Side-chain changes in a minibinder against ribonuclease VapC

The target is the bacterial ribonuclease VapC: MIAVDTNIVVRLLVADDPLQHAASTRLFQEHEVLVPDTVMLETEWVLRFAYRFEPAQVVRGLRGLFGLPNVHTAQAAAVAQALRWHEADGLDFADALHLAQCQHLDTLKTFDRKFIQRAAALGACRVEAPQ

The starting design is a 77-residue minibinder: MTAKELMEIYRKNPEEVTEVLEEIAKDPKLAPDALALLGLVQLASLYPERSKESAEVIDELLGNPEILEKIEKKLNS

Predicted structure:
């Protein structure tokens, strides 16, 4: 099993450098691959903001990648839940991943009013501002 | 065309599938989905019975008529 950094994942999903795209593809073809949770977060951000992908395009790429049997993450259940919340419930992906990783706790504290509002209907832990 | 059909065509003739998806990717509006489709087909074809979730995404991508029409024109001609 190998681990990959964000640039390996980005080159897999973006073919603007044909040699690096081919090299990334070979790594995923030839290995069991661990993608760290932090790489997931960074990949989503890079595709959205550096490459101007639409959110639905980013979600499709990430869902497809993590649907492969040789692709792993440290908290696969949390990543799967985060992708579902992001796609179906409109939660920002970083917020969704943080919530999925922490939903066993009493509460998640944030100043982000959109996050608080979106999370209220999800039945995970309470998401609320500091008092 | 379905994800299973496209993956089977890819396994038999990977160059032809690659060429059509790279041509589709020249359109900036389609490029993200065309490149995602190419990467997923390349990888999911290695695990045809164990890639159900990736195949669902491939089916979703093939639901775009601009992408699907170009693929079928090239691969069925």
């Amino acid at each position: 099993m190998i681990a990959v950094d964000t640039n390996i994942v980005v080159r897999l999903l973006v073919a603007d450098d044909p040699l690096q795209h081919a090299a990334s593809t070979r790594l995923f073809q030839e290995h069991e691959v661990l993608v760290p949770d932090t790489v997931m977060l960074e990949t989503e951000w890079v595709l959205r903001f550096a490459y101007r992908f639409e959110p639905a395009q980013v979600v499709r790429g990430l869902r497809g990648l993590f649907g492969l049997p040789n692709v792993h993450t440290a908290q696969a259940a949390a990543v799967a839940q985060a992708l579902r919340w992001h796609e179906a419930d409109g939660l920002d992906f970083a917020d969704a991943l943080h919530l999925a990783q922490c939903q066993h706790l009493d509460t998640l504290k944030t100043f982000d009013r959109k996050f608080i509002q979106r999370a209220a209907a999800l039945g995970a832990c309470r998401v609320e501002a500091p008092q | 065309m379905t994800a299973k059909e496209l993956m089977e065509i890819y396994r038999k003739n990977p160059e032809e599938v690659t060429e059509v998806l790279e041509e589709i990717a020249k359109d900036p509006k389609l490029a993200p989905d065309a490149l995602a489709l190419l990467g997923l087909v390349q990888l999911a074809s290695l695990y045809p019975e164990r890639s159900k979730e990736s195949a669902e995404v491939i089916d979703e991508l093939l639901g775009n008529p601009e992408i699907l029409e170009k693929i079928e024109k090239k691969l069925n001609s």

The site on VapC combines nonpolar side chains, including F28, F53 and L68, with a helix whose glycines, G61, G64 and G67, leave its backbone exposed. Polar target residues such as Q29, R60 and R63 also line the site, which the binder meets mainly with helix 3, helix 4 and the loop between them.

Every structure and outcome here comes from comparing computed models, and none is measured. Each mutant is made from the best design so far, called the baseline, and is judged against it.

1. Q: Is a mutant carrying L43->M and S54->T likely to gain or lose affinity for the target?
A: It is predicted to lose affinity, so the starting design remains the baseline. Binder L43, on helix 3, rests against target L12, F28, Q29 and L68, while binder S54, on helix 4, hydrogen-bonds to the target backbone at G64, G67 and L68. The mutant cannot be placed reliably on the target. Methionine's extra length or threonine's extra methyl may disturb the fit, but their effects cannot be separated.

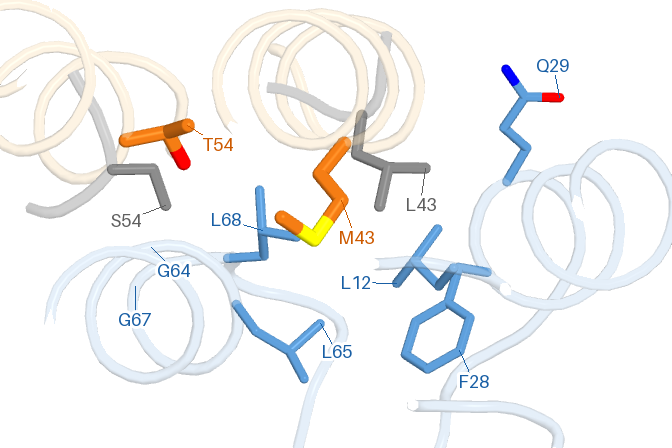
L43->M and S54->T are laid onto the baseline pose, with old side chains gray, new ones orange, and target residues, including F28, G64 and L68, blue. Here and below, any dashes link polar atoms that lie close in one sampled model; the description keeps to bonds found in a majority of the models.

2. Q: If we introduce A36->I, should we expect the binder to improve?
A: Yes, a large improvement is expected, and this mutant becomes the baseline. Binder A36, on helix 3, makes no lasting contact, whereas isoleucine reaches target F53 and G61. The larger nonpolar side chain probably fills space between the aromatic ring and the glycine that alanine leaves empty.

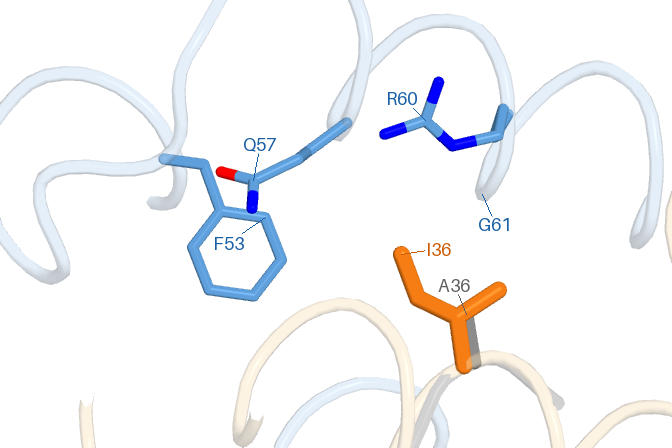
A36->I is shown with target F53, Q57, R60 and G61.

3. Q: Does L43->K together with E53->L raise, lower or preserve predicted binding?
A: It lowers predicted binding sharply, and neither change is kept. Binder L43 occupies a mostly nonpolar patch around target F28 and L68, while binder E53, on helix 4, only grazes target G67. No dependable arrangement emerges for the mutant. Burying lysine's charge is a plausible cause, although the second change may contribute.

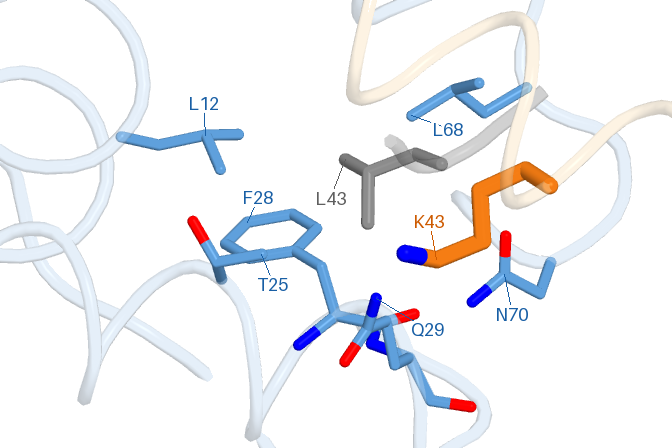
L43->K is shown among target L12, F28, Q29 and L68.

4. Q: Is the L46->F mutant likely to gain or lose affinity?
A: A loss is predicted, so leucine stays. Binder residue 46, at the end of helix 3, lies against target Q29 both before and after the change. The contacts do not explain why the aromatic ring fares worse.

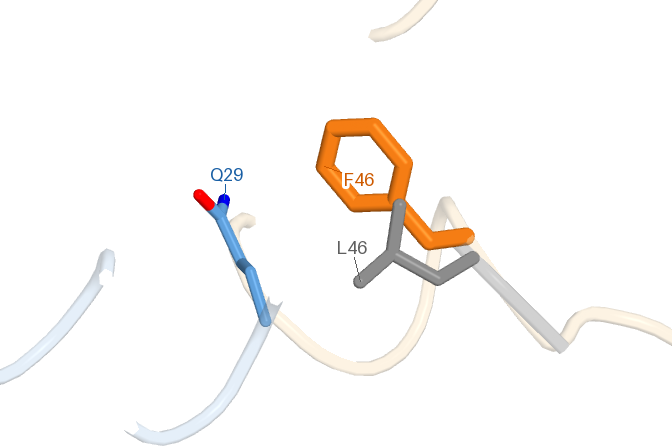
L46->F is shown beside target Q29.

5. Q: Should we expect A44->F to improve the binder?
A: No, expect a steep decline, which leaves the baseline as it is. Binder A44, on helix 3, just brushes target L68, and phenylalanine finds no stable partner. Binder E53 gains contact with target R63, but binder Q42 stops packing against target T25, and binder S54 loses its hydrogen bonds to the target backbone at G67 and L68. These scattered effects suggest that the bulky ring shifts how the helices sit.

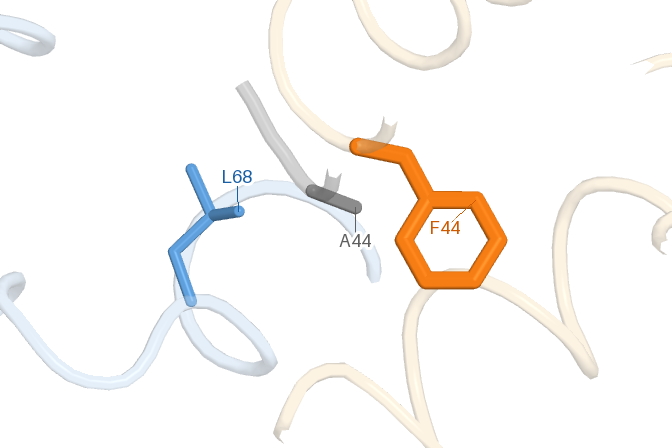
A44->F is shown with target L68.

6. Q: Does V57->Y raise, lower or preserve modelled binding?
A: It lowers modelled binding greatly, and valine is retained. Binder V57, on helix 4, nestles against target R60, R63 and G64, where the glycine allows a close approach. With tyrosine, the binder's placement becomes uncertain. The ring may be hard to accommodate in this particular baseline.

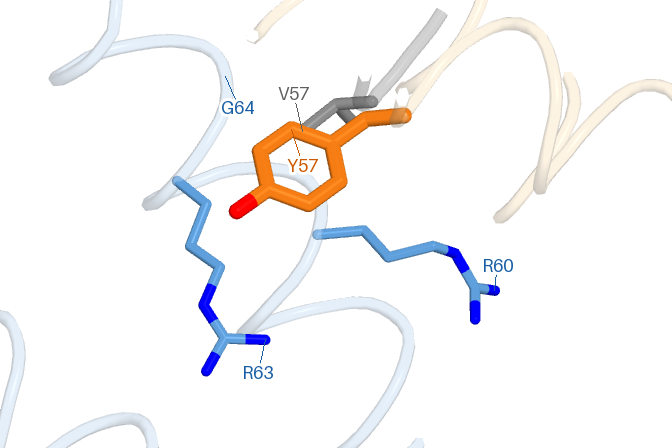
V57->Y is shown with target R60, R63 and G64.

7. Q: With P32->W and E53->Y, is affinity likely to rise or fall?
A: It is predicted to fall a long way, so both changes are dropped. Binder P32, early in helix 3, contacts target F53 and Q57, and binder E53 scarcely reaches target G67. The mutant yields no trustworthy complex to inspect. Either large ring could crowd the interface, and this pair cannot tell us which matters.

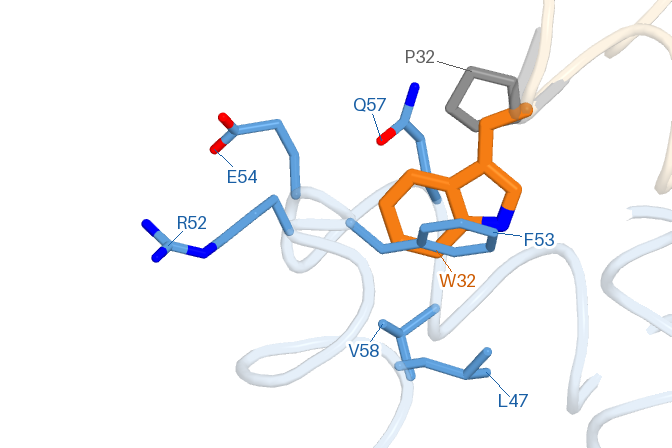
P32->W is laid onto the baseline pose near target R52, F53, Q57 and V58.

8. Q: If we introduce P32->V alone, should the binder improve?
A: No, expect no meaningful change, and the baseline keeps proline. Valine meets target F53 and Q57 just as proline does. A compact nonpolar side chain seems sufficient here, with no special need for proline's ring.

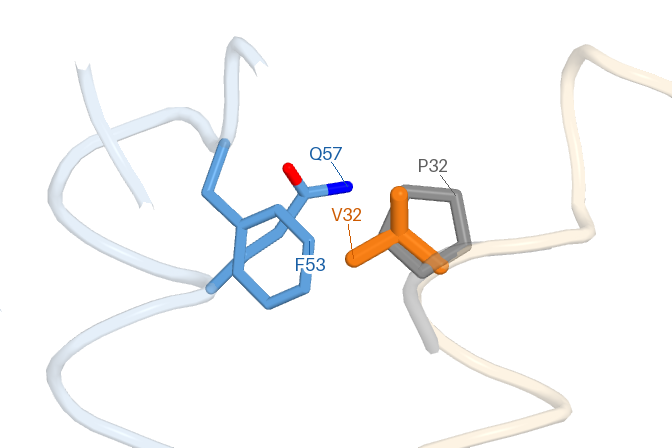
P32->V is shown against target F53 and Q57.

9. Q: Does L43->V raise, lower or preserve predicted binding?
A: It raises predicted binding greatly, and V43 joins I36 in the baseline. Valine keeps leucine's contacts with target F28 and L68 but gives up L12 and Q29. Elsewhere, binder L40 now reaches target L68, binder Q42 makes a backbone hydrogen bond to target Q29, and binder R50 forms a salt bridge with target E32. The shorter side chain may let helix 3 settle closer, which apparently outweighs the loss of binder S54's hydrogen bonds to the target backbone.

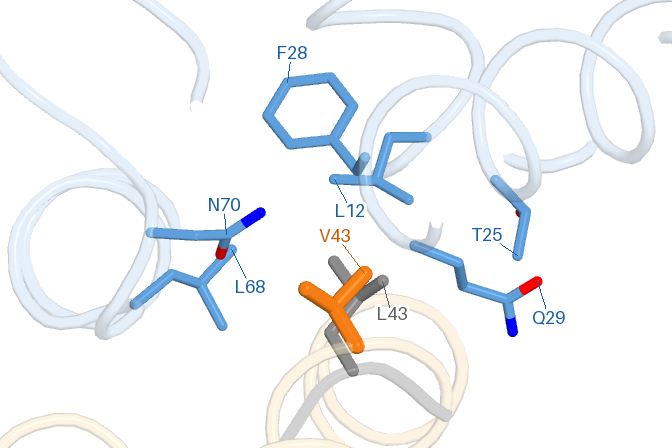
L43->V is shown among target L12, F28, Q29 and L68.

10. Q: Is a mutant with K29->Y and I36->Q likely to gain or lose affinity?
A: A large loss is predicted, and the baseline stands. Binder K29, in a loop, only skims target Q57, and tyrosine holds no persistent contact. Binder Q36 still meets target F53 and hydrogen-bonds to the backbone of target Q57, but lacks isoleucine's contact with target G61. A polar amide probably suits this spot poorly despite the new bond, though the loop change may share the blame.

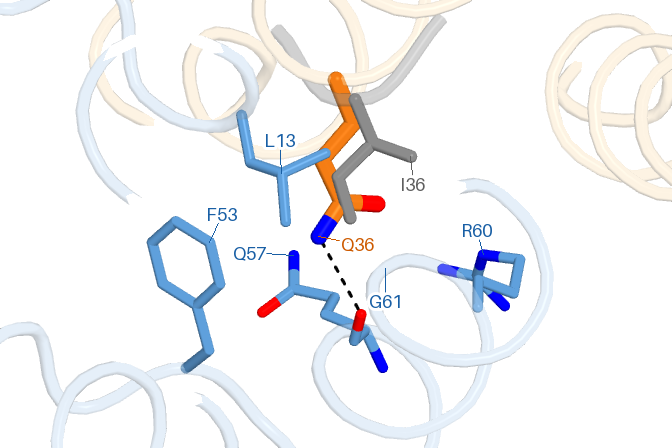
I36->Q is shown with target L13, F53, Q57 and G61.

11. Q: Should we expect an improvement from P32->K with Q42->G?
A: No, expect a severe decline, so neither is carried forward. Lysine keeps the contacts with target F53 and Q57, and also lies against target R52 and bonds to its backbone. Glycine removes binder Q42's hydrogen bonds to target H21 and T25, leaving only the backbone bond to target Q29. Binder L40 also parts from target L68, and binder R50 from target E32. Losing the glutamine and loosening helix 3 with glycine could explain the result, but lysine's part is not isolated.

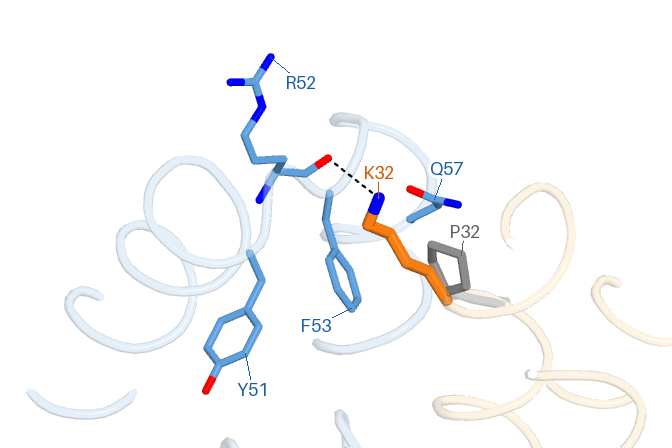
P32->K is shown with target Y51, R52, F53 and Q57.

12. Q: Does L40->G raise, lower or preserve computed binding?
A: It lowers computed binding drastically, and leucine stays. Binder L40, in the middle of helix 3, covers target G64 and L68, and without it the model finds no convincing placement. Glycine probably costs both nonpolar packing and helix stability.

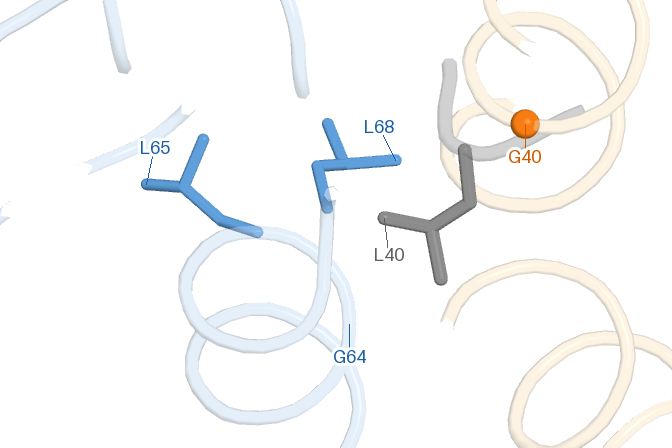
L40->G is shown with target G64, L65 and L68.

13. Q: Is V43->W likely to bring a gain or a loss of affinity?
A: A heavy loss is predicted, so valine remains. Binder V43 fits against target F28 and L68, whereas the tryptophan mutant cannot be positioned with confidence. Since valine also outranks leucine, the likely lesson is that room here is limited, even for a hydrophobic side chain.

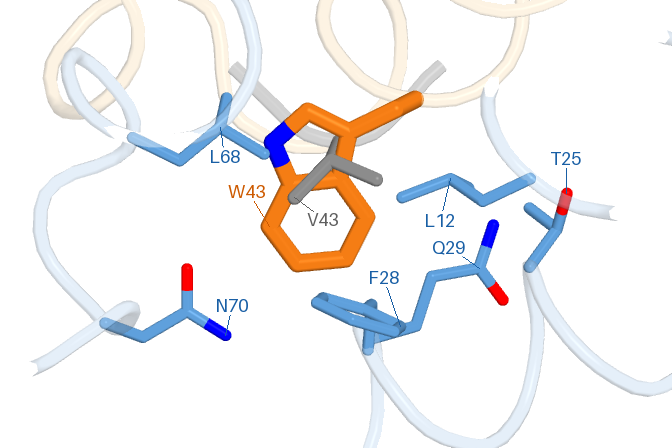
V43->W is shown among target L12, F28, Q29 and L68.

14. Q: If we introduce L35->S and Y47->R, should we expect a better binder?
A: Yes, improvement is expected, and both changes enter the baseline. On helix 3, serine keeps leucine's contact with target V14, and also touches target A15 and hydrogen-bonds to its backbone. In the binder's loop, arginine stays against target P69 and N70, trading tyrosine's hydrogen bonds to target Q29 and N70 for a salt bridge with target E32. Binder S54 regains its bonds to the target backbone at G67 and L68. Either new polar pairing could help, so neither change takes the credit alone.

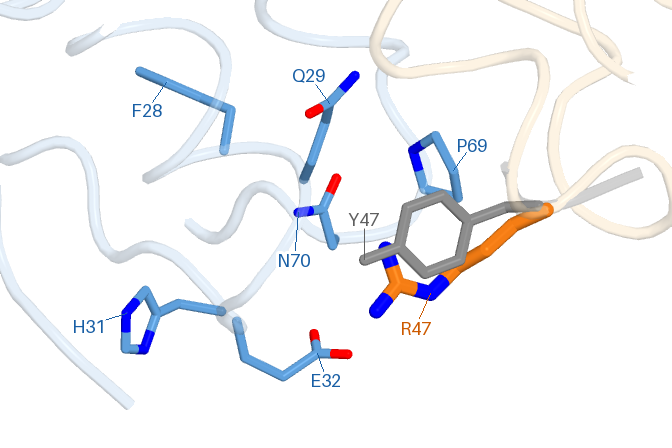
Y47->R is shown with target Q29, E32, P69 and N70.

15. Q: Does V57->D raise, lower or preserve predicted binding?
A: It lowers predicted binding sharply and is not kept. Binder V57 lies against target R60, R63 and G64, yet aspartate makes no lasting contact, even with the arginines. Some contacts appear elsewhere, but hydrogen bonds from binder Y10 to target Q29 and from binder S35 to target A15 disappear. Valine probably meets the arginines' hydrocarbon stems, a poor setting for a short, charged side chain.

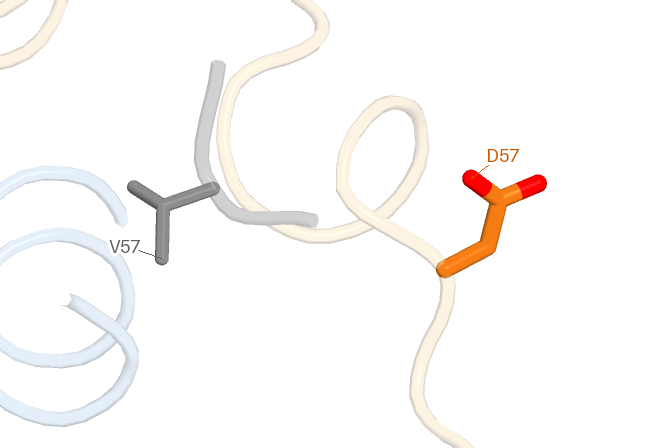
V57->D is shown with the old binder laid onto the new pose, and no target residue near enough to draw.

16. Q: On the present baseline, is V57->Y likely to gain or lose affinity?
A: Likely neither, as predicted affinity holds, and the baseline keeps valine. Of valine's partners, tyrosine retains only target R63. Binder L61 leaves target R60 and binder S54 loses its bond to target L68, while binder I36 picks up R60 and binder R47 bonds to the target backbone at F28 and H31. These gains may offset the losses. The same change fares far worse in mutant 6, before the binder carries V43, S35 and R47, so its effect depends on the surrounding design.

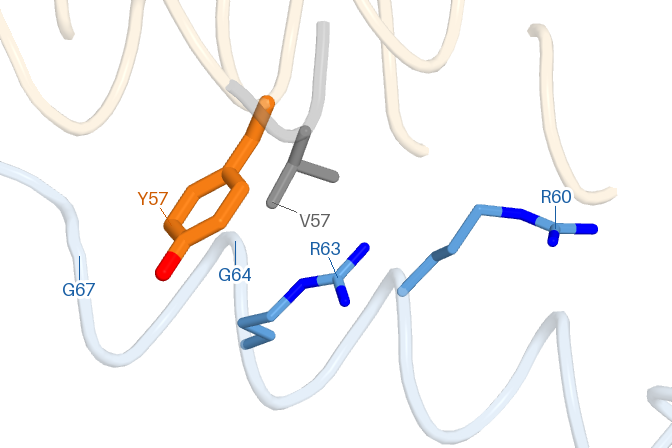
V57->Y is shown with target R60, R63, G64 and G67.

17. Q: Should we expect I36->G to improve the binder?
A: No, expect a decline, so isoleucine stays. The hydrogen bond between the backbones of binder residue 36 and target L13 survives, but the packing against target F53 and G61 is gone. Together with mutant 2, this suggests that isoleucine's value lies in filling that space.

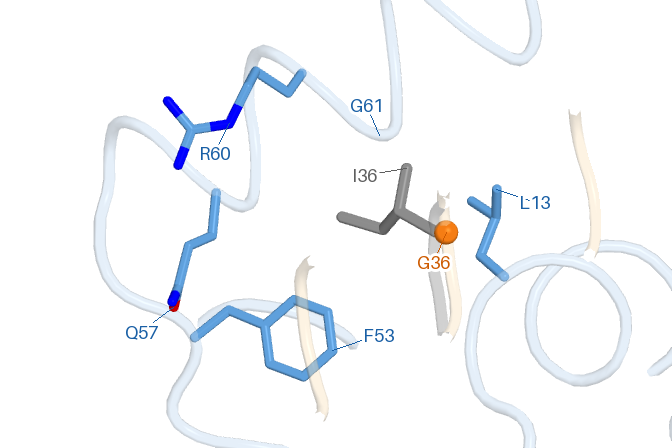
I36->G is shown with target L13, F53, Q57 and G61.

18. Q: Does E53->H raise, lower or preserve modelled binding?
A: It preserves modelled binding, and the baseline is unchanged. Glutamate and histidine both lean on target G67 from binder helix 4. That contact apparently does not depend on a negative charge.

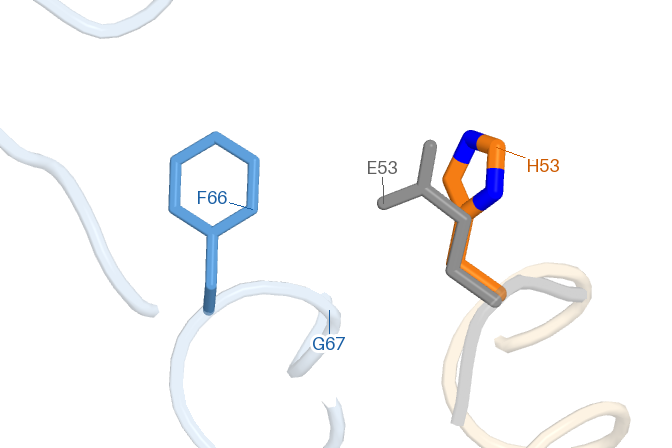
E53->H is shown beside target F66 and G67.

19. Q: Is the P32->A mutant likely to gain or lose affinity?
A: Likely neither, with affinity predicted to stay about level, so proline remains. Alanine keeps the contacts with target F53 and Q57. Binder I36 also reaches target Q57, while binder S54 exchanges its bonds to the target backbone for simple contact with target L68. As with valine, a small nonpolar replacement seems enough at binder position 32.

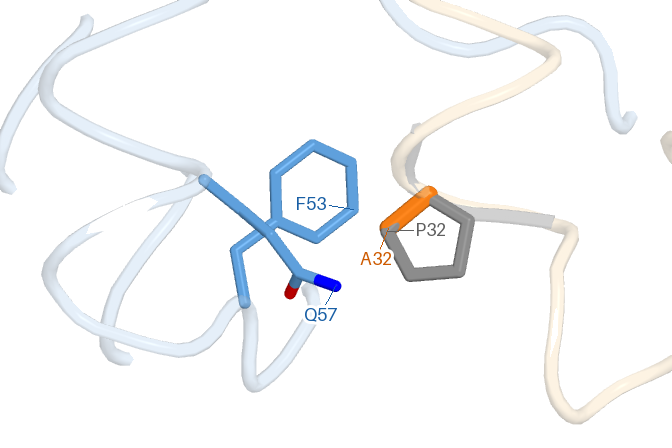
P32->A is shown against target F53 and Q57.

The best design overall is mutant 14, which carries L35->S, A36->I, L43->V and Y47->R. Its interface is modelled with confidence, and it is predicted to bind far better than the starting design.

Its sequence is: MTAKELMEIYRKNPEEVTEVLEEIAKDPKLAPDASILLGLVQVASLRPERSKESAEVIDELLGNPEILEKIEKKLNS

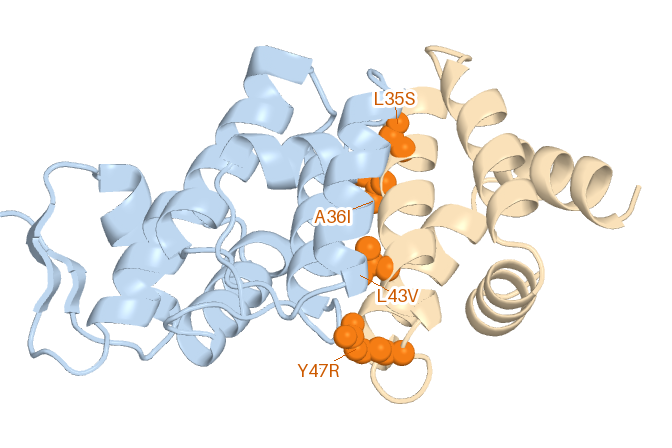
The whole final complex is shown with the target pale blue, the binder pale orange, and the side chains that differ from the start as orange spheres.

What, then, does VapC want from a binder? The predictions favor nonpolar side chains of well-matched size along binder helix 3: isoleucine at 36 against target F53 and G61, leucine at 40 over target G64 and L68, and valine at 43 against target F28 and L68. The large gains come from adding bulk at 36 and trimming it at 43. On helix 4, valine at 57 suits the surface beside target G64, while tyrosine is tolerated in only one of the two settings tried.

Around this core, the favored design makes polar contacts. Binder Q42 bonds to target H21 and T25, and binder D33 and E60 pair with target R60 and R63 respectively, though none of these is tested alone. Serine at binder 35 and arginine at 47 are favored as a pair, reaching the target's A15 backbone and E32. Binder position 32 accepts proline, valine or alanine, and binder position 53 accepts glutamate or histidine.

The predictions argue against glycine at binder 36 or 40, large aromatic rings at 43, 44 or 46, and aspartate at 57. Glutamine at 36, glycine at 42, lysine or methionine at 43, and tryptophan or lysine at 32 also look unfavorable, with less certainty because each appears only alongside another change.